Designing a nanobody against Kocuria holo-[acyl-carrier-protein] synthase

The target is holo-[acyl-carrier-protein] synthase from Kocuria: MTVREPQAELVRVGVDLVETEKLARLAERFPDRLLDLFTAAELAYALRGGRRKGERLAARFAAKEAAFKALGTGMSRGVGWTEIGIERELSGRPRLELTGRAAATAARLGLTGADVSLSHTRDYAIAHVVLYAAASERGTTAAPAPPCGPSRWGAPVPDAPAATTTS

The starting nanobody, numbered sequentially along its chain, is: QVQLVESGGGLVQAGGSLRLSCAASGSISRVVAMGWYRQAPGKQREVVATSIEGFDDLYADSVKGRFTISRDNDKNTVDLQMNNLKPEDTADYYCRAAIITSGGRNNTYWGQGTQVTVSS

A model of the two together, with the target as the first chain:
């Protein structure tokens, strides 16, 4: 049995499980700390949850932790919590966005895409993050191609939806 | 792009008052939070007061009863009324805000700071 070289595709994963009460208590006792951990959009979304804001915060916190694990880095390497954000598509589907040093780290590792899945109960939130490189233009076995710039992080940006499209 | 501009700092005698103001400008869709932080020479930056949607205003223990934060969502401003100032209140004061821009970009922003000096 011949072991295949692992260069055909780059995949990095992270998972994290967080108690919802941890984030509810943080929000209640130290709300200023939320500005260190969450983007403005994440805070706005969580606050619309009312009694469920702890669940929403915990899910985003778990996603950030999972992303740190997948990147193999954290605050000790200068990657900030708000450089890993959980956006929401119009459908409500979560989407991972990296900025700043988080994005630079992903690019240095050759990563071109990400996915995230969130789930929760009343008591726990879990996040699973997958970071990956598309096989077609990254590897040493790729056909000759123009030099690739840094990976485009996040979804391809289509022509912006018309500003008047709201639903 | 978003800009935070502080004003109102200066030199004041102990026991006196100052009012700091911070205005957020630029392509702003929503200001989720605004607040004040300070950093004395040789010390770490600390929260002074914070106003976050959906939460009671937060104050550091050292300023409770003397400082009052107030926010005007129509003008995207936050003020800090500082009364009964003490020499230990001497610091650079920074505005911070969590803002969603009109382009949908969201970020936490800092002002450049305004100096408050309280002399005895």
């Amino acid at each position: 049995m011949t072991v295949r070289e692992p260069q055909a595709e780059l995949v990095r994963v992270g998972v994290d499980l967080v108690e919802t009460e941890k984030l509810a208590r943080l929000a209640e006792r130290f709300p200023d700390r939320l500005l260190d951990l969450f983007t403005a959009a994440e805070l706005a979304y969580a606050l619309r949850g009312g009694r469920r804001k702890g669940e929403r915060l915990a899910a985003r916190f778990a996603a950030k932790e999972a992303a740190f694990k997948a990147l193999g880095t954290g605050m000790s390497r200068g990657v900030g919590w708000t450089e890993i954000g959980i956006e929401r598509e119009l459908s409500g589907r979560p989407r991972l966005e990296l900025t700043g040093r988080a994005a630079a780290t992903a690019a240095r590792l050759g990563l071109t895409g990400a996915d995230v899945s969130l789930s929760h109960t009343r008591d726990y939130a879990i996040a699973h993050v997958v970071l990956y490189a598309a096989a077609s233009e990254r590897g040493t076995t790729a056909a000759p191609a123009p030099p690739c710039g840094p990976s485009r992080w996040g979804a391809p940006v289509p022509d912006a939806p018309a500003a008047t499209t709201t639903s | 792009q978003v800009q935070l501009v502080e004003s109102g700092g200066g030199l004041v005698q102990a026991g006196g008052s100052l009012r700091l103001s911070c205005a957020a400008s630029g392509s702003i869709s929503r200001v989720v939070a605004m607040g004040w932080y300070r950093q004395a020479p040789g010390k770490q930056r600390e929260v002074v007061a914070t106003s976050i949607e959906g939460f009671d205003d937060l104050y550091a223990d050292s300023v409770k009863g003397r400082f009052t934060i107030s926010r005007d969502n129509d003008k995207n401003t936050v003020d800090l009324q500082m009364n009964n100032l003490k020499p230990e209140d001497t610091a650079d004061y920074y505005c911070r805000a969590a803002i969603i821009t009109s382009g949908g970009r969201n970020n936490t922003y800092w002002g450049q700071g305004t100096q408050v000096t309280v002399s005895s």

All structures here are computed models, and all binding outcomes are predictions drawn from them, not measurements.

Problem: The starting binder is the baseline. In its CDR2, F55 lies against target A27, P31, L34 and L47, and L58 against target D32. What do F55S and L58I do?

Solution: Predicted binding is about unchanged, so the baseline stays. The pose shifts, S55 only grazes target L47 and K53, and I58 meets target P31. Binder V32 also reaches target A44, which may offset the lost aromatic contacts.

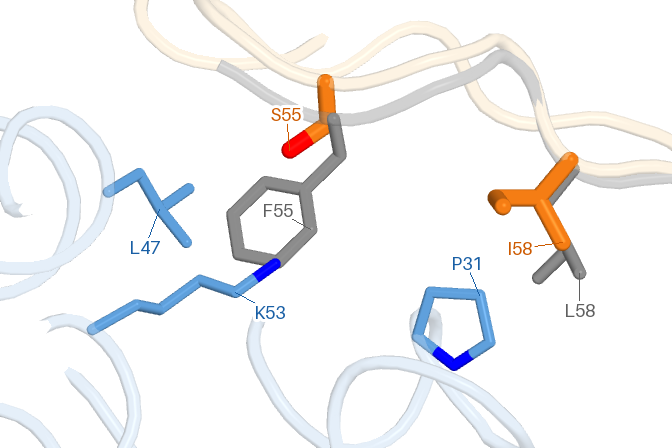
F55S and L58I near target P31, L47 and K53, with the old binder laid onto the new pose, old side chains gray, new ones orange and target residues blue. Dashes in these pictures mark polar contacts in a single prediction; a bond that most other predictions lack is treated as absent in the text.

Problem: In CDR3, R96 forms a salt bridge with target D36, and both touches L35 and hydrogen-bonds to its backbone. Binder N107 grazes target A40. How does a candidate with R96Q and N107F fare?

Solution: It is predicted to diminish binding sharply and is dropped. No reliable pose emerges. Neutral glutamine cannot form the salt bridge, a plausible cause, though the bulky F107 may contribute.

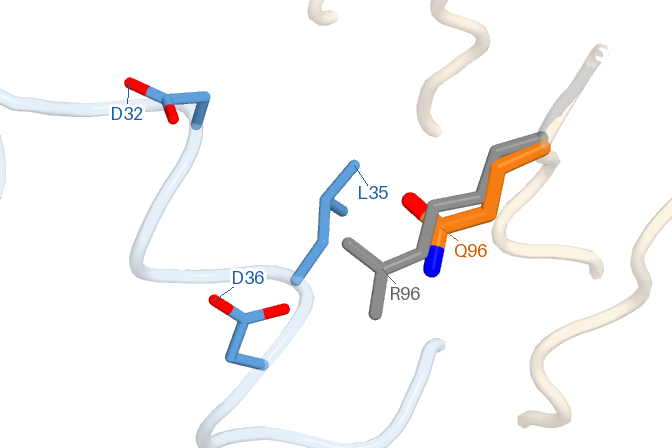
R96Q near target D32, L35 and D36, with the variant laid onto the earlier pose.

Problem: I52 in CDR2 touches target P31. In CDR3, I100 rests on target A40 and A41, and R105 pairs with target E97. What follows from I52V, I100Y and R105S?

Solution: The result is a predicted loss, and the baseline stands. V52 and Y100 keep the same partners, but S105 has no lasting contact. The missing salt bridge may matter, as may poorer fit at the other two sites.

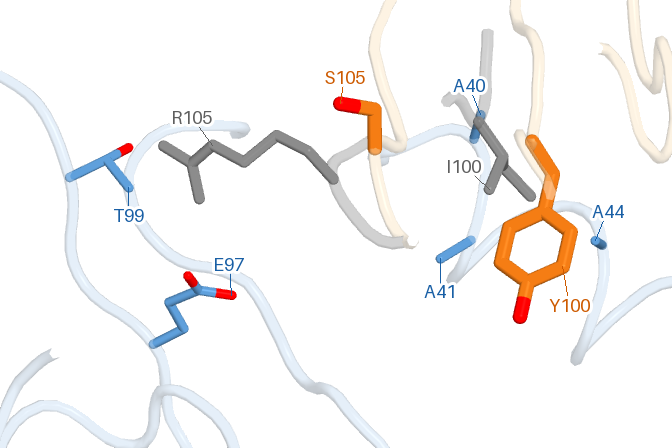
I100Y and R105S with target A40, A41 and E97.

Problem: Binder L58 touches target D32, while T101 in CDR3 has no steady partner. Binder N106 lies against target T39, A40 and A41, hydrogen-bonding to T39, E87 and both alanine backbones. What happens with L58F, T101L and N106S?

Solution: The combination is computed to be favorable and becomes the baseline. In a shifted pose, F58 covers target P31 and D32, and binder T50 reaches D32. L101 remains free. S106 still touches both alanines and bonds to the A41 backbone. Better packing may outweigh the lost hydrogen bonds, but no mutation is isolated.

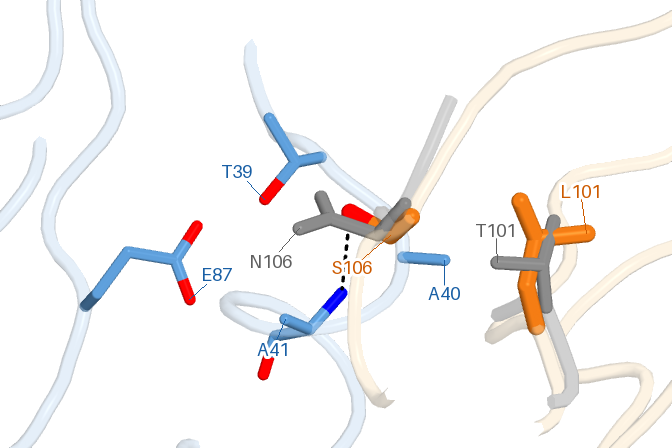
N106S and T101L with target T39, A40, A41 and E87.

Problem: R30 in CDR1 sits near the like-charged target R48, and T50 in CDR2 touches target D32. What is the effect of R30G and T50S?

Solution: They are predicted to be harmful and are left behind. G30 has no steady partner, S50 hardly reaches D32, and binder I52 loses target L34 and L35. Removing threonine's methyl group may loosen CDR2 packing enough to outweigh any relief from repulsion.

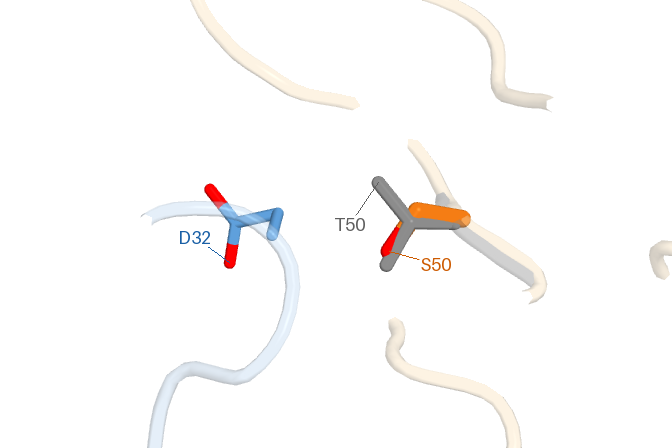
T50S beside target D32, with the old binder laid onto the new pose.

Problem: Binder I100 and S106 both contact target A40 and A41, and S106 bonds to the A41 backbone. How do the conservative mutations I100L and S106T turn out?

Solution: A large predicted loss rules them out. L100 touches only A41, and T106 keeps both contacts without the hydrogen bond. The start of this target helix seems sensitive to side-chain shape.

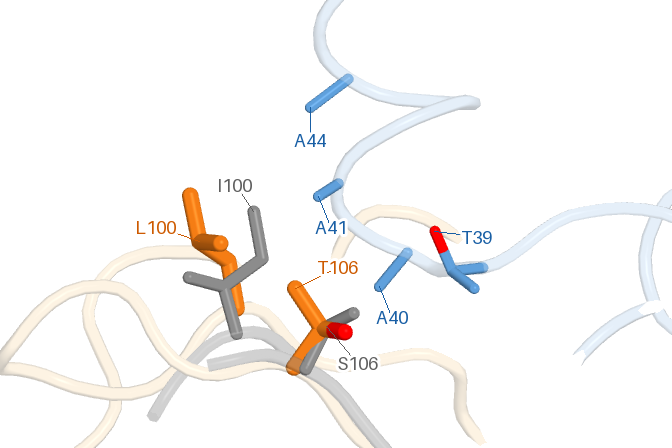
S106T and I100L with target T39, A40, A41 and A44.

Problem: In CDR1, V32 sits against target A40 and L43, and A33 against target L35. What comes of V32Y and A33I?

Solution: The pair is computed to be strongly unfavorable and is discarded. The model finds no dependable pose. Both side chains grow, so crowding against the target's helices is a reasonable guess.

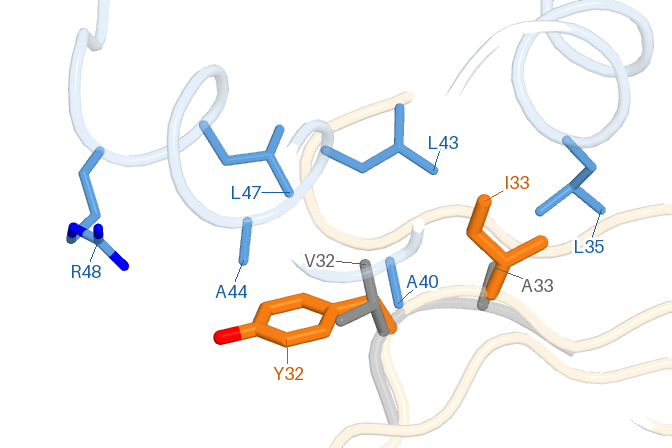
V32Y and A33I near target L35, A40 and L43, with the variant laid onto the earlier pose.

Problem: Binder F55 now touches target A27, L34, L47 and K53. Binder F58 covers target P31 and D32, and I100 covers target A40 and A41. What do F55D, F58Y and I100L do?

Solution: They are predicted to diminish binding greatly, so the baseline holds. D55 gains a salt bridge with target K53, but binder G54 loses its backbone hydrogen bond to that lysine. Y58 and L100 keep their partners, and binder V32 reaches target A44. A charge beside leucines may be costly, though I100L also appeared in an earlier loss.

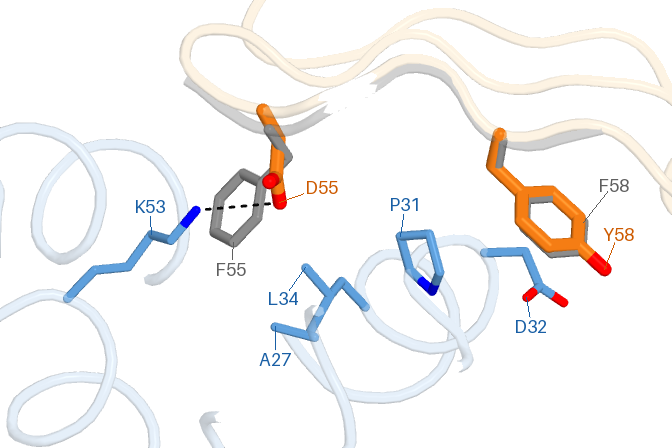
F55D and F58Y with target A27, P31, D32, L34 and K53, the old binder laid onto the new pose.

Problem: In the baseline, binder I52 lies against target L34 and L35, and S106 against target A40 and A41. What happens with I52A and the reversion S106N?

Solution: The candidate shows a large predicted loss and is set aside. N106 hydrogen-bonds to target E87 and both alanine backbones, but A52 has no steady contact and binder I100 loses A41. The added hydrogen bonds apparently cannot replace the lost nonpolar packing.

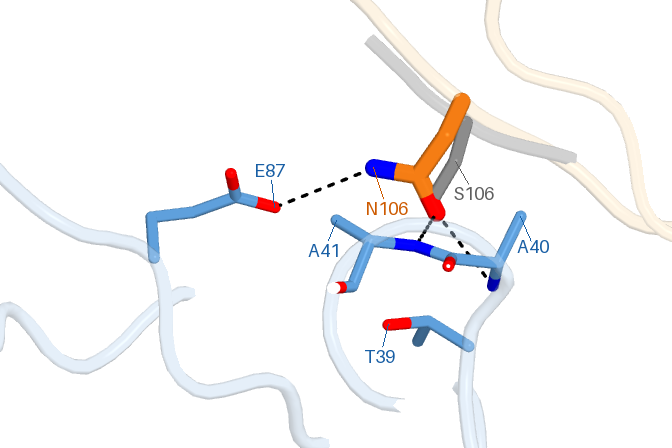
S106N with target T39, A40, A41 and E87.

Problem: In CDR2, E53 grazes target L47, and F55 touches target A27, L34, L47 and K53. A98 in CDR3 rests on target A40. How do E53S, F55S and A98G fare?

Solution: They are predicted to be harmless, with no clear gain, and the baseline stays. All three new residues only skim the target. Binder I52 loses target L35, while binder V32 gains target A44. Once more, the ring at position 55 looks dispensable.

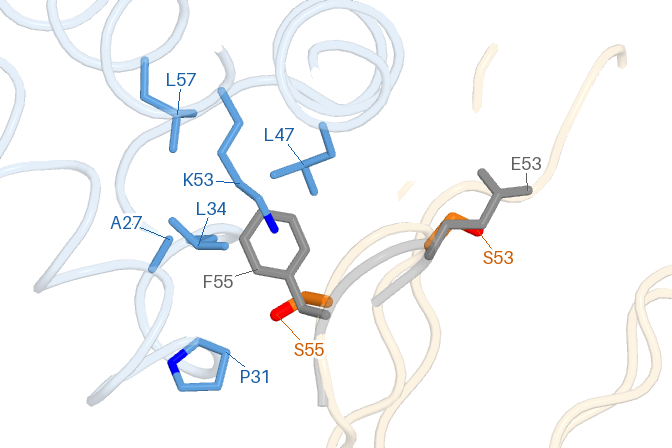
F55S and E53S with target A27, P31, L34, L47 and K53.

Problem: V31 in CDR1 has no steady partner, and binder F55 still has the contacts just described. What follows from V31I and F55L?

Solution: This pair is predicted to boost binding and becomes the baseline. I31 remains free, and L55 touches just target L47 and K53. Binder V32 gains target A44, while I52 loses target L34. Leucine may fit more easily while staying nonpolar, but the contacts do not clearly explain the gain.

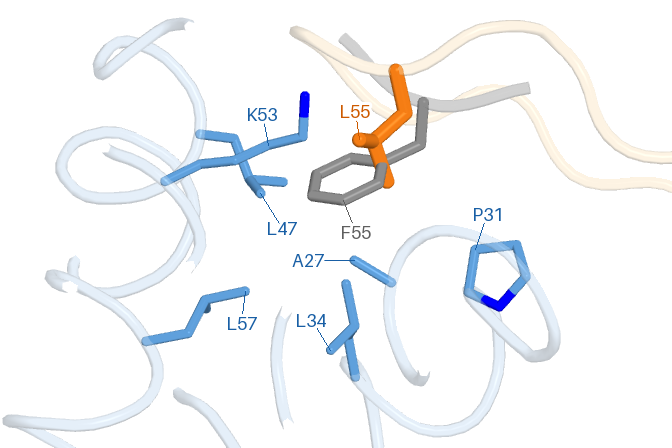
F55L with target A27, L34, L47 and K53.

Problem: Binder A98 touches target A40, and I100 touches target A40 and A41. What is the effect of A98V and I100K?

Solution: They are computed to be unfavorable and are not kept. V98 adds target L35, but K100 makes no lasting contact and binder V32 loses target A44. A flexible, charged lysine is probably a poor cover for two alanines.

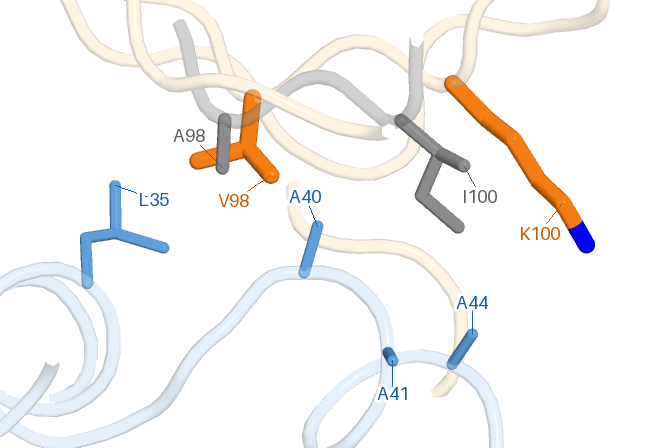
A98V and I100K with target L35, A40, A41 and A44.

Problem: Binder R30 still sits near target R48, E53 grazes target L47, and N107 has no steady partner. What comes of R30E, E53I and N107G?

Solution: They bring a predicted gain and are carried forward. E30 forms a salt bridge with R48, and I53 settles against target A44 and R48. G107 brushes target A40, and binder A98 gains target L35. Turning repulsion into attraction and adding nonpolar contact could both help, though their shares are unknown.

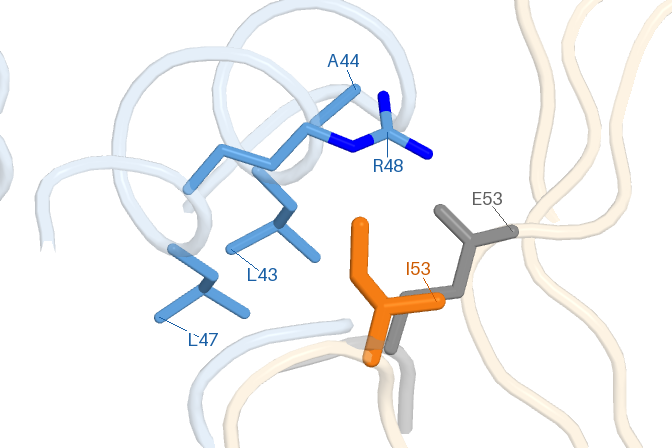
E53I with target L43, A44, L47 and R48.

Problem: Binder I52 now touches target P31, while R96 lies against target L35 and pairs with D36. What do I52V and R96Y do?

Solution: They are predicted to be very harmful, so the baseline remains. V52 keeps P31 and Y96 keeps L35, but the salt bridge is gone. The pose shifts, framework residues Y37 and V47 leave target D32, and binder I53 leaves target A44. Together with R96Q, this suggests that the arginine anchors the binder, although I52V also featured in an earlier loss.

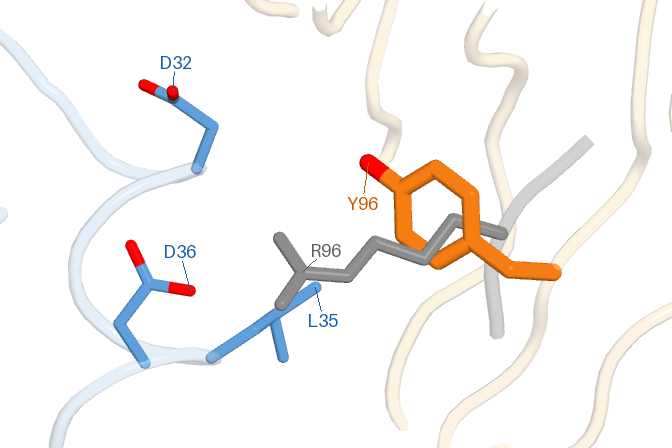
R96Y with target D32, L35 and D36.

Problem: Binder V32 contacts target A40, L43 and A44, T50 contacts target D32, and I53 contacts target A44 and R48. How do V32L, T50N and I53W turn out?

Solution: A large predicted loss leaves the baseline in place. L32 keeps its partners, N50 only skims target D32 and L35, and W53 lies on target L47 and R48. Binder I52 gains L35, but Y37 loses D32, A98 loses L35, and G54 loses its bond to target K53. The larger side chains may pry the surfaces apart.

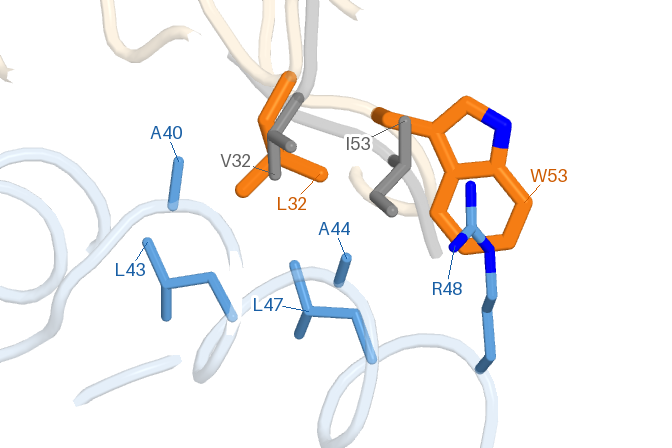
V32L and I53W with target A40, L43, A44, L47 and R48.

Problem: Starting from the same baseline contacts, what happens with V32L, T50Y and I53Y?

Solution: These too are computed to be strongly unfavorable and are dropped. L32 retains only target A44, Y50 touches target D32 and L35, and Y53 touches target L47 and R48. Binder Y37 gains a hydrogen bond to D32, but A98 loses target A40 and I100 loses target A41. Added bulk again seems to disturb the neighbors.

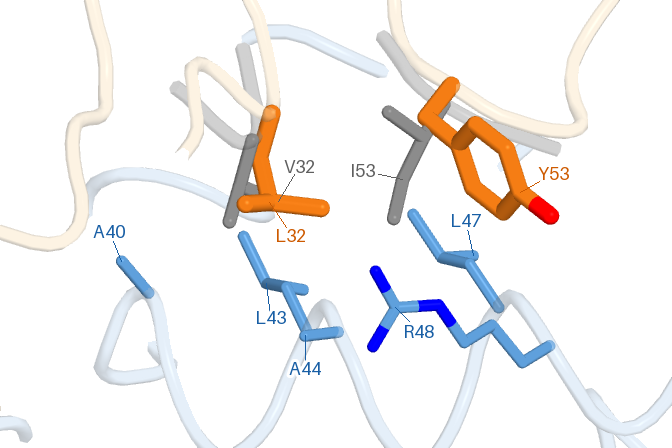
V32L and I53Y with target A40, L43, A44, L47 and R48.

The best design carries R30E, V31I, E53I, F55L, L58F, T101L, N106S and N107G. It has a confidently modeled interface and is predicted to bind far better than the start: QVQLVESGGGLVQAGGSLRLSCAASGSISEIVAMGWYRQAPGKQREVVATSIIGLDDFYADSVKGRFTISRDNDKNTVDLQMNNLKPEDTADYYCRAAIILSGGRSGTYWGQGTQVTVSS

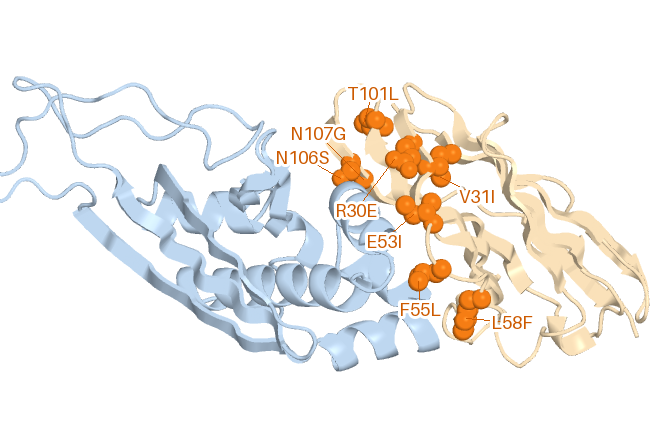
The final complex, with the target pale blue, the binder pale orange and side chains that differ from the start as orange spheres.

The predictions favor a closely fitted, mostly nonpolar surface with two salt bridges: binder R96 to target D36, and binder E30 to target R48. Compact binder residues V32, A33 and A98 cover target L35, A40, L43 and A44, with I100 over A40 and A41 and a small serine at 106 beside them. In CDR2, the models favor isoleucine at 52 against target P31, isoleucine at 53 against A44 and R48, leucine at 55 against L47, and phenylalanine at 58 against P31. Binder T50, Y37 and V47 surround target D32, and the G54 backbone bonds to target K53.

Since mutations always come in groups, each preference is an inference. The predictions argue against replacing binder R96, I100 or T50, shrinking I52, enlarging V32 or A33, and placing an aromatic ring at 53 or an aspartate at 55. On this target, an extra hydrogen bond or salt bridge does not appear to pay when the surrounding fit suffers.